Side-chain changes in a nanobody designed against a ModE-family regulator

The starting design was a nanobody modelled against a mostly helical surface of a putative ModE-family transcriptional regulator from Desulfobacteraceae. All structures and effects on binding described here were computed, not measured.

Target sequence: MGNTHEKLRIKLWIECETGDSIFGEGQMRILETIQEQGSINAAAKTLKMGYRSMWGRLRKMEKRLGKPLLERHKGGAEGGHSDLTPEALEMIDKFKRLRLEIAEASETIFRQIYH

Starting nanobody: QVQLVESGGGLVQAGGSLRLSCAASGRTYRIFTMGWFRQAPGKEREIVGAIRWTFGDTYYADSVRGRVTISRDYAQNTVYLQMNSLKPEDTAVYYCAARSIRRRGSSLGPSAFAYWGQGTQVTVSS

Backbone model:
């Protein structure tokens, strides 16, 4: 063990007590792609996901979290676009920090146990 | 908020290989994309490639496609640029750069990146 052949991989998500997923890596990827591309439709194309499926996932996320995740900006000369709300950006920051701290700690634990 | 330090530059013969490293510190969880850029004397800074920090998706400029690989060690906050089959035209200062998701847009030009390393010289002799 301690040689370069094996790596620890971790998948992370947050659930409510009923077991329903509240937020995870998949949801974060969707939100980040919307912010990068500027629209739900463009993000759906990028992620190779159907538009209605993506819209449905966004609505489900907002319902479970109890807060809006997107702000739509009405069009000027360039038309409208979608931005993440400040609340969504903060949620992503917290999840990314959690994920990073777990990755750092787990690397140490992995080496202690698997040597 | 994010500091970047490149290393691994140097002199190499044409056809050779070189591995660059970039160590990130500070609020590294805010990084959305890490990029490698280069600037030859008298030329504009241009993208070499990029990697999505969390998920590892990569992009490579056409001029280097097939000859470079970007990887990262997420837990160690480090990104790598492996360069193979080096040509004299690859001679440049190479920069590590980072952007957060708070900068909108899909552009990979230098203006999309808020944090920059000091650069490391790569010289390829014929």
């Amino acid at each position: 063990m301690g040689n370069t052949h094996e790596k620890l991989r971790i998948k992370l998500w947050i659930e409510c007590e009923t077991g329903d997923s509240i937020f995870g890596e998949g949801q974060m990827r969707i939100l980040e792609t919307i912010q990068e591309q500027g629209s739900i439709n463009a993000a759906a194309k990028t992620l190779k996901m159907g538009y209605r499926s993506m819209w449905g996932r966004l609505r489900k996320m907002e319902k479970r979290l109890g807060k809006p995740l997107l702000e739509r900006h009405k069009g000027g000369a360039e038309g409208g676009h979608s931005d993440l709300t400040p609340e969504a950006l903060e949620m992503i920051d917290k999840f990314k920090r959690l994920r990073l701290e777990i990755a750092e700690a787990s690397e140490t634990i992995f080496r202690q146990i698997y040597h | 908020q994010v500091q970047l330090v490149e290393s691994g530059g140097g002199l190499v013969q044409a056809g050779g290989s070189l591995r660059l490293s970039c160590a990130a510190s500070g609020r590294t969880y805010r990084i959305f994309t890490m990029g490698w850029f280069r600037q030859a004397p008298g030329k504009e800074r241009e993208i070499v490639g990029a990697i999505r920090w969390t998920f590892g998706d990569t992009y490579y400029a056409d001029s280097v496609r097939g000859r470079v690989t970007i990887s990262r060690d997420y837990a160690q906050n480090t990104v790598y640029l492996q360069m193979n089959s080096l040509k004299p035209e690859d001679t440049a200062v190479y920069y590590c750069a980072a952007r957060s998701i708070r900068r909108r847009g899909s552009s990979l030009g230098p203006s999309a990146f808020a944090y920059w390393g000091q650069g490391t010289q790569v010289t390829v002799s014929s």

Numbering runs sequentially along each chain, not by an antibody scheme. CDR1 lay against target D93, K96 and R97 and reached across to E32 and E36. CDR2 met target E25, R29 and E36, while CDR3 spanned both helices and the target's H81–D83 loop. Binder framework residues Y74, A75 and N77 covered the target from R99 to E104. This design was the first reference.

The first candidate combined I101V, G105S and S106G in CDR3. I101 had rested on target E32 and Q35, while G105 made a backbone hydrogen bond to target E36 and S106 lay against it. Predicted affinity fell sharply, and no reliable pose emerged. Moving a glycine may have changed the loop's shape, though no substitution was tested alone.

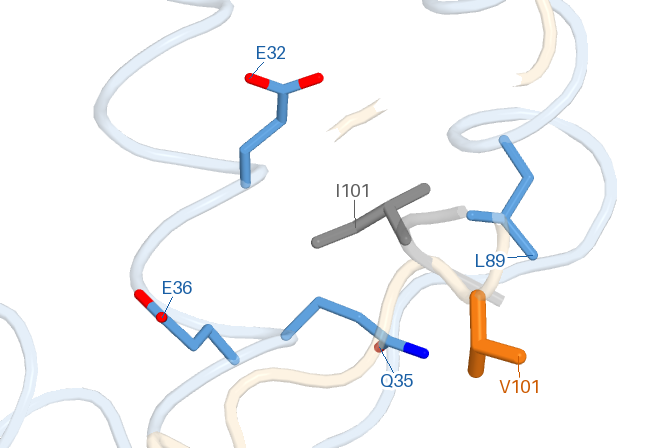
I101V overlaid on the reference pose, with the old side chain gray, the new one orange and target E32, Q35, E36 and L89 blue. The close-ups each come from a single predicted structure, whose polar contacts are dashed; only those that persist from model to model count as bonds in the text.

G105R and S106P replaced the same two neighbours of target E36. This candidate scored far below the reference and could not be placed with confidence. Losing a flexible glycine while adding a rigid proline plausibly disfavored the backbone conformation needed there.

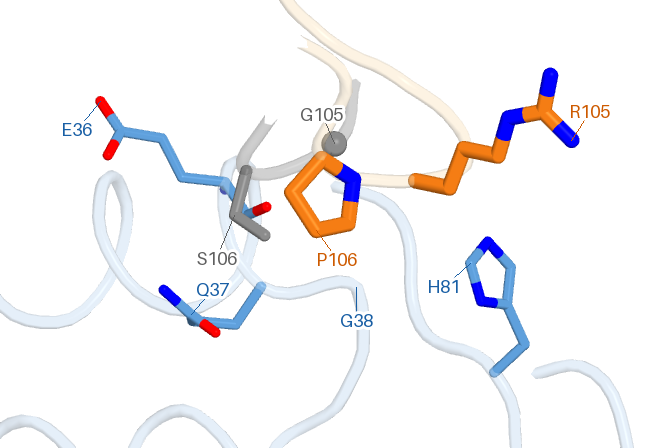
G105R and S106P beside target E36, Q37, G38 and H81.

Next, Y29L replaced a CDR1 ring lying on target D93, K96 and R97, and I101E changed the residue touching target E32 and Q35. The modelled interaction became much weaker, leaving the pose uncertain. Lost aromatic surface or repulsion from target E32 could have been responsible.

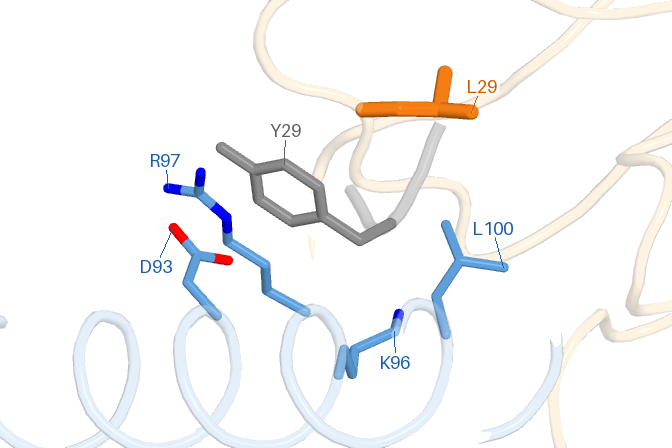
Y29L overlaid on the reference pose near target D93, K96, R97 and L100.

T33R altered a CDR1 residue with no consistent target contact. It was predicted to stabilize the complex and became the reference. R33 formed a salt bridge with target E36, as did binder R99, while binder R52 and G105 lost their bonds to it. Placing positive charge beside this acidic patch probably outweighed the losses.

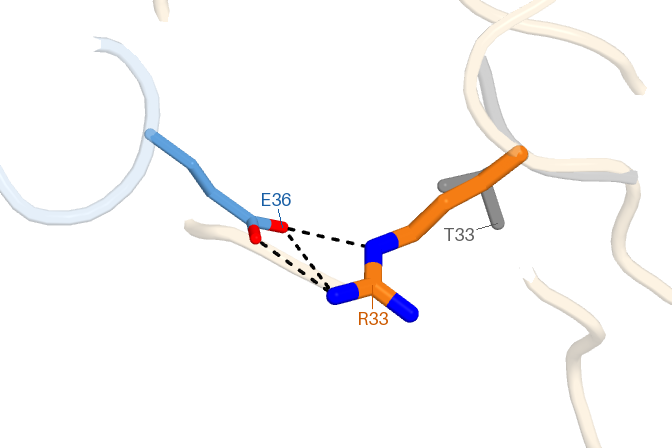
T33R beside target E36.

R102Y replaced a CDR3 arginine that touched target L89 and formed a salt bridge with target D93. Predicted affinity decreased. The tyrosine still met L89 but made no bond to D93, suggesting that this polar link mattered.

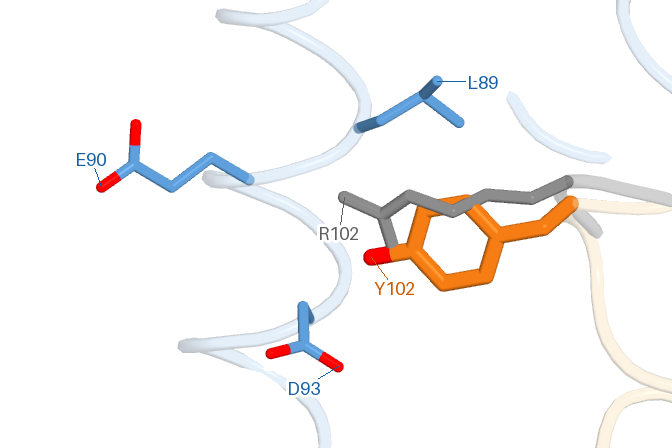
R102Y near target L89, E90 and D93.

Another candidate joined Y29W with R52Q and D57E in CDR2. Y29 had contacted target K96 and R97, R52 sat near the like charge of target R29, and D57 paired with that arginine. The modelled interaction was essentially unchanged, so the reference stayed. W29 additionally reached target L100, Q52 grazed target E32, and E57 kept the salt bridge. The individual effects may have been small or cancelled out.

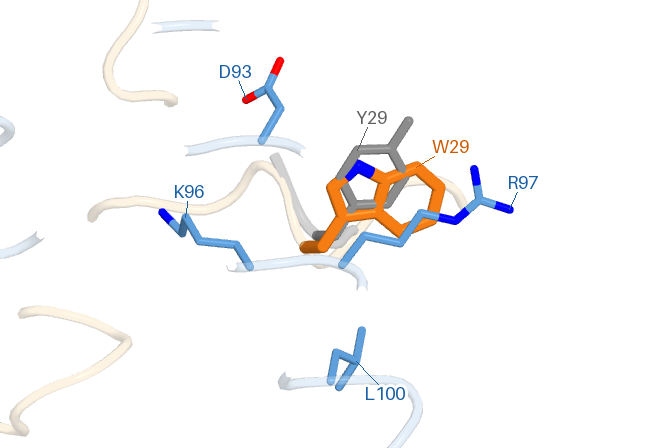
Y29W against target D93, K96, R97 and L100.

Y29W and R102Y were then combined with F32L, which replaced a CDR1 ring resting on target E32 and E36. The candidate scored above the reference, and all three substitutions were carried forward. W29 spread over target D93, K96, R97 and L100, and both W29 and Y102 hydrogen-bonded to D93. L32 touched only target E36, while binder R52 gained salt bridges to target E32 and E36. The smaller leucine may have let its neighbours settle differently, although this candidate could not separate the contributions.

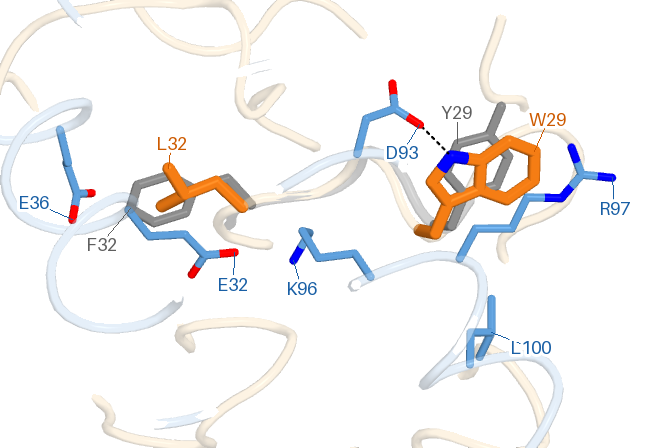
Y29W and F32L with target E32, E36, D93, K96, R97 and L100.

L32E and F55I changed the leucine beside target E36 and the CDR2 ring covering target E25, M28 and R29. The pair was predicted to destabilize the complex severely and gave no dependable pose. A carboxylate facing acidic residues and the loss of a broad ring were both plausible causes.

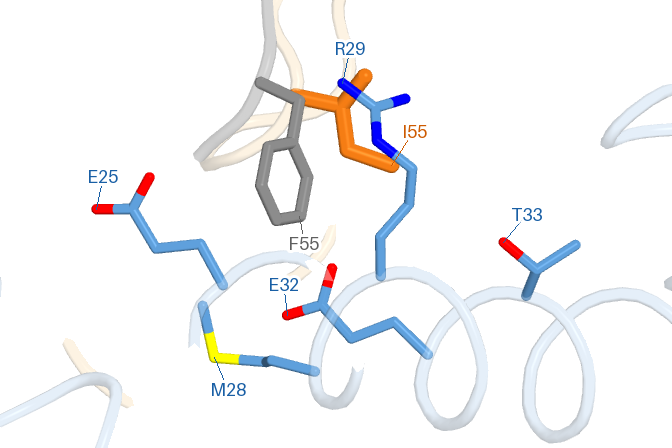
F55I overlaid on the reference pose near target E25, M28, R29, E32 and T33.

Y102V removed the ring that lay on target L89 and hydrogen-bonded to target D93. Predicted affinity dropped steeply. Valine only brushed target Q35, and binder R30 and I101 also lost their packing against D93. It was probably too short to reach tyrosine's partners.

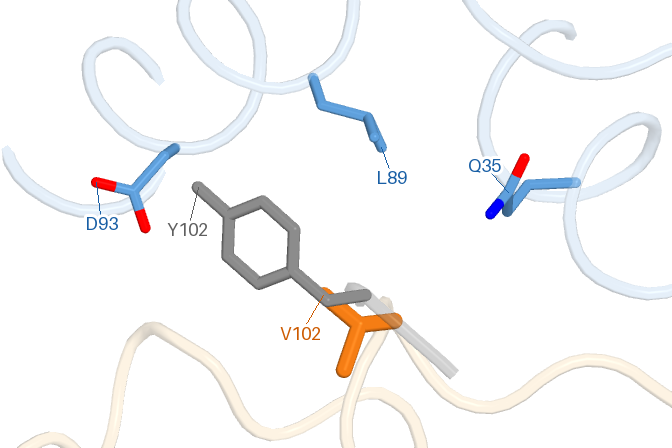
Y102V near target Q35, L89 and D93.

In CDR2, R52Q was paired with T54S. R52 had bridged target E32 and E36 while lying near target R29, and T54 had touched target M28 and R99 and bonded to K96. The modelled interaction got stronger, making this the reference. Both new residues hydrogen-bonded to target E32, and S54 also bonded to target K96 and made a backbone hydrogen bond with target R99. Compact, neutral donors may have satisfied E32 without repelling R29.

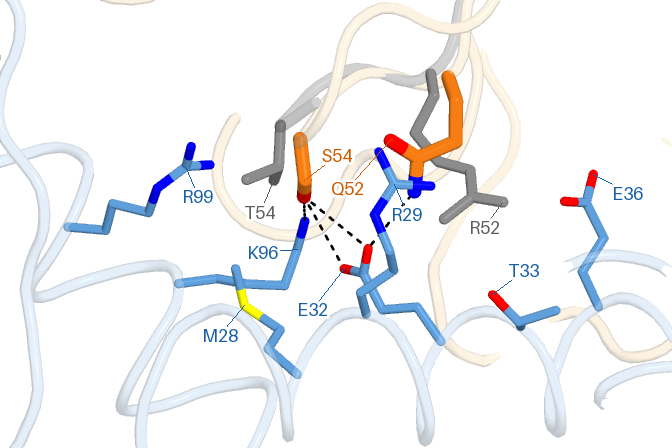
R52Q and T54S among target M28, R29, E32, E36, K96 and R99.

Y102R restored the original arginine in place of the tyrosine contacting target L89 and D93. It scored below the reference. Arginine kept the L89 contact but did not recover its earlier salt bridge, and binder I101 shifted away from target D93 and K96. The preference between these two residues had reversed, apparently following whichever could bond to D93 in its surroundings.

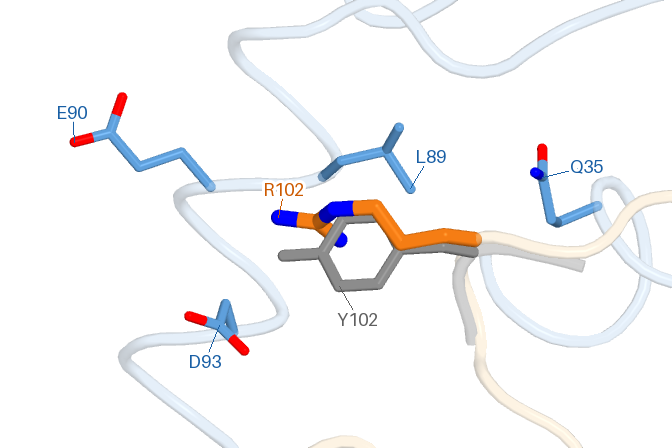
Y102R near target Q35, L89, E90 and D93.

The next candidate carried W29Y, R30E and R99K. W29 had covered target D93, K96, R97 and L100, while binder R30 and R99 formed salt bridges with target D93 and E36, respectively. Predicted affinity decreased. K99 preserved its bridge, but Y29 lost the L100 contact and the hydrogen bond to D93, and E30 merely skimmed target K96. A looser hold around D93 was a likely cause.

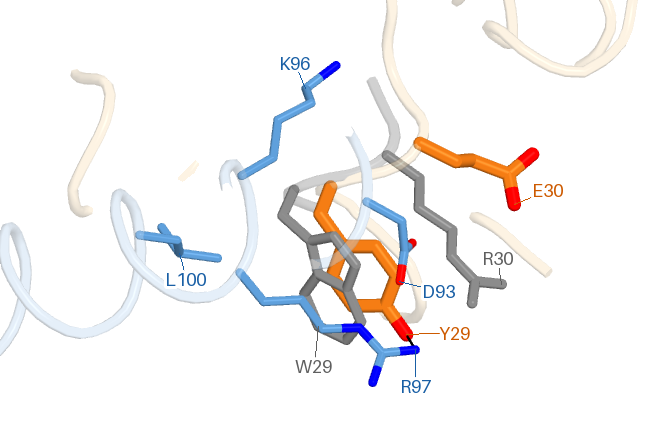
W29Y and R30E beside target D93, K96, R97 and L100.

L32F alone returned phenylalanine to the position where leucine touched target E36. The modelled interaction got much weaker. The ring contacted both target E32 and E36, but binder R104 lost its packing against target H81, and binder G105 its backbone bond to target Q35. The extra bulk seemed to displace CDR3, supporting a role for leucine in the earlier gain.

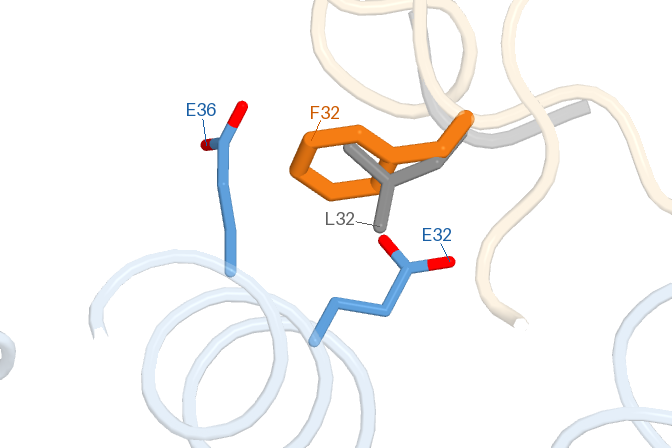
L32F beside target E32 and E36.

R104K changed a CDR3 arginine that touched target Q35, hydrogen-bonded to H81 and formed a salt bridge with D83. It scored about level with the reference and was not kept. Lysine retained the Q35 and D83 contacts, suggesting that the H81 bond was dispensable.

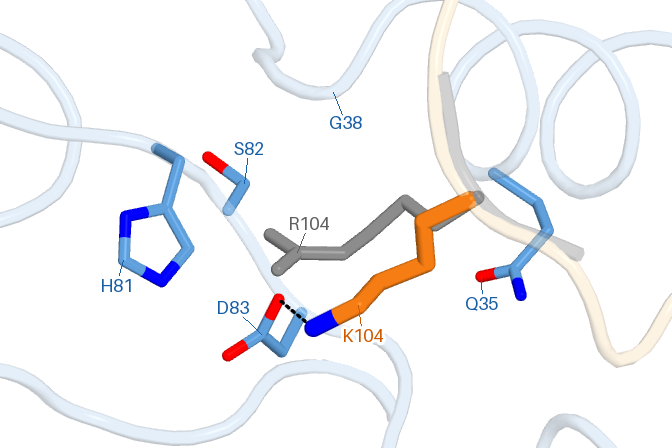
R104K near target Q35, H81, S82 and D83.

R104P replaced the same arginine with an uncharged ring. Predicted affinity hardly moved, and the reference again stayed. Proline nestled against target G80, H81 and S82, perhaps compensating for the missing salt bridge and for binder G105 losing its bond to target E36.

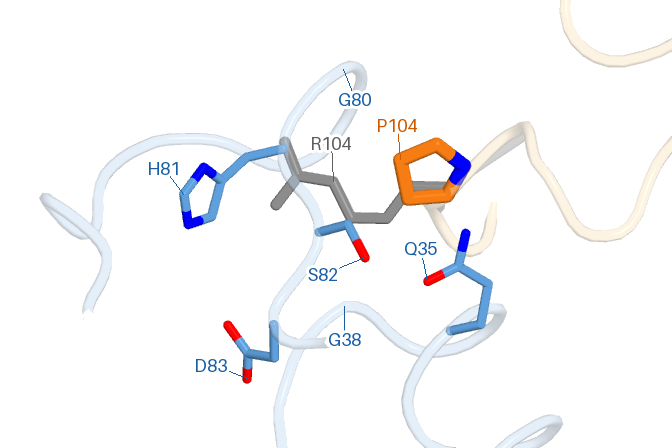
R104P near target Q35, G80, H81, S82 and D83.

L32F, Q52L and Y102F together replaced the leucine on target E36 and the residues hydrogen-bonding to target E32 and D93. They were predicted to destabilize the complex. F32 was accompanied by the same CDR3 losses as before, L52 found no lasting partner, and F102 kept only target L89. Lost hydrogen bonds probably contributed, but the contacts did not explain why the decline was milder than with L32F alone.

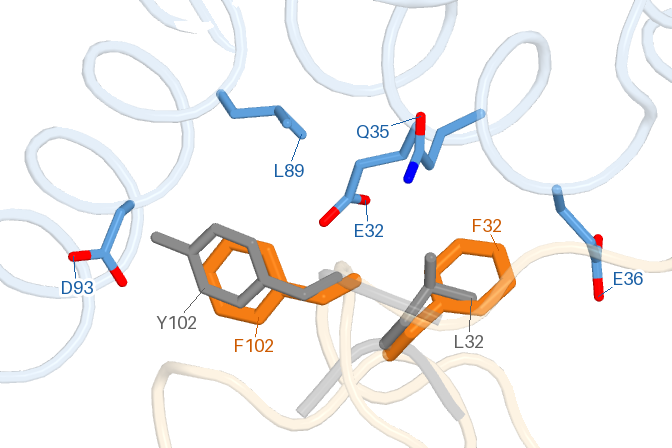
L32F and Y102F with target E32, Q35, E36, L89 and D93.

The best design therefore carried Y29W, F32L, T33R, R52Q, T54S and R102Y. It scored far above the start, with a confidently predicted interface.

Final nanobody: QVQLVESGGGLVQAGGSLRLSCAASGRTWRILRMGWFRQAPGKEREIVGAIQWSFGDTYYADSVRGRVTISRDYAQNTVYLQMNSLKPEDTAVYYCAARSIYRRGSSLGPSAFAYWGQGTQVTVSS

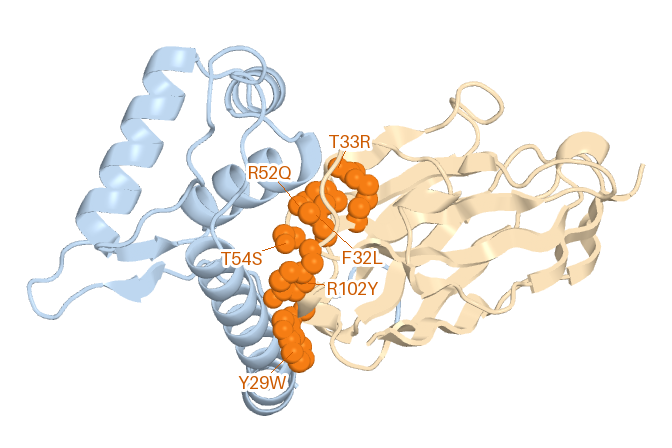
The final complex, with the target pale blue, the binder pale orange and side chains differing from the start as orange spheres.

Overall, the predictions favored a binder that surrounded target D93 with packing and polar partners: tryptophan at 29, arginine at 30 and, in the final setting, tyrosine at 102. Facing target E32 and E36, they favored a modest hydrophobic residue at binder position 32, positive charge at 33, and neutral hydrogen-bonding residues at 52 and 54, which succeeded as a pair. Binder F55, D57 and R99 and the framework contacts completed the interface, although their individual value was untested. Position 104 tolerated both lysine and proline.

The predictions disfavored phenylalanine at binder position 32 and a short side chain at 102. With less certainty, because these substitutions came in groups, they also argued against acidic residues at 30, 32 or 101, removing the rings at 29 or 55, and altering G105 and S106 where the binder's backbone met the target's.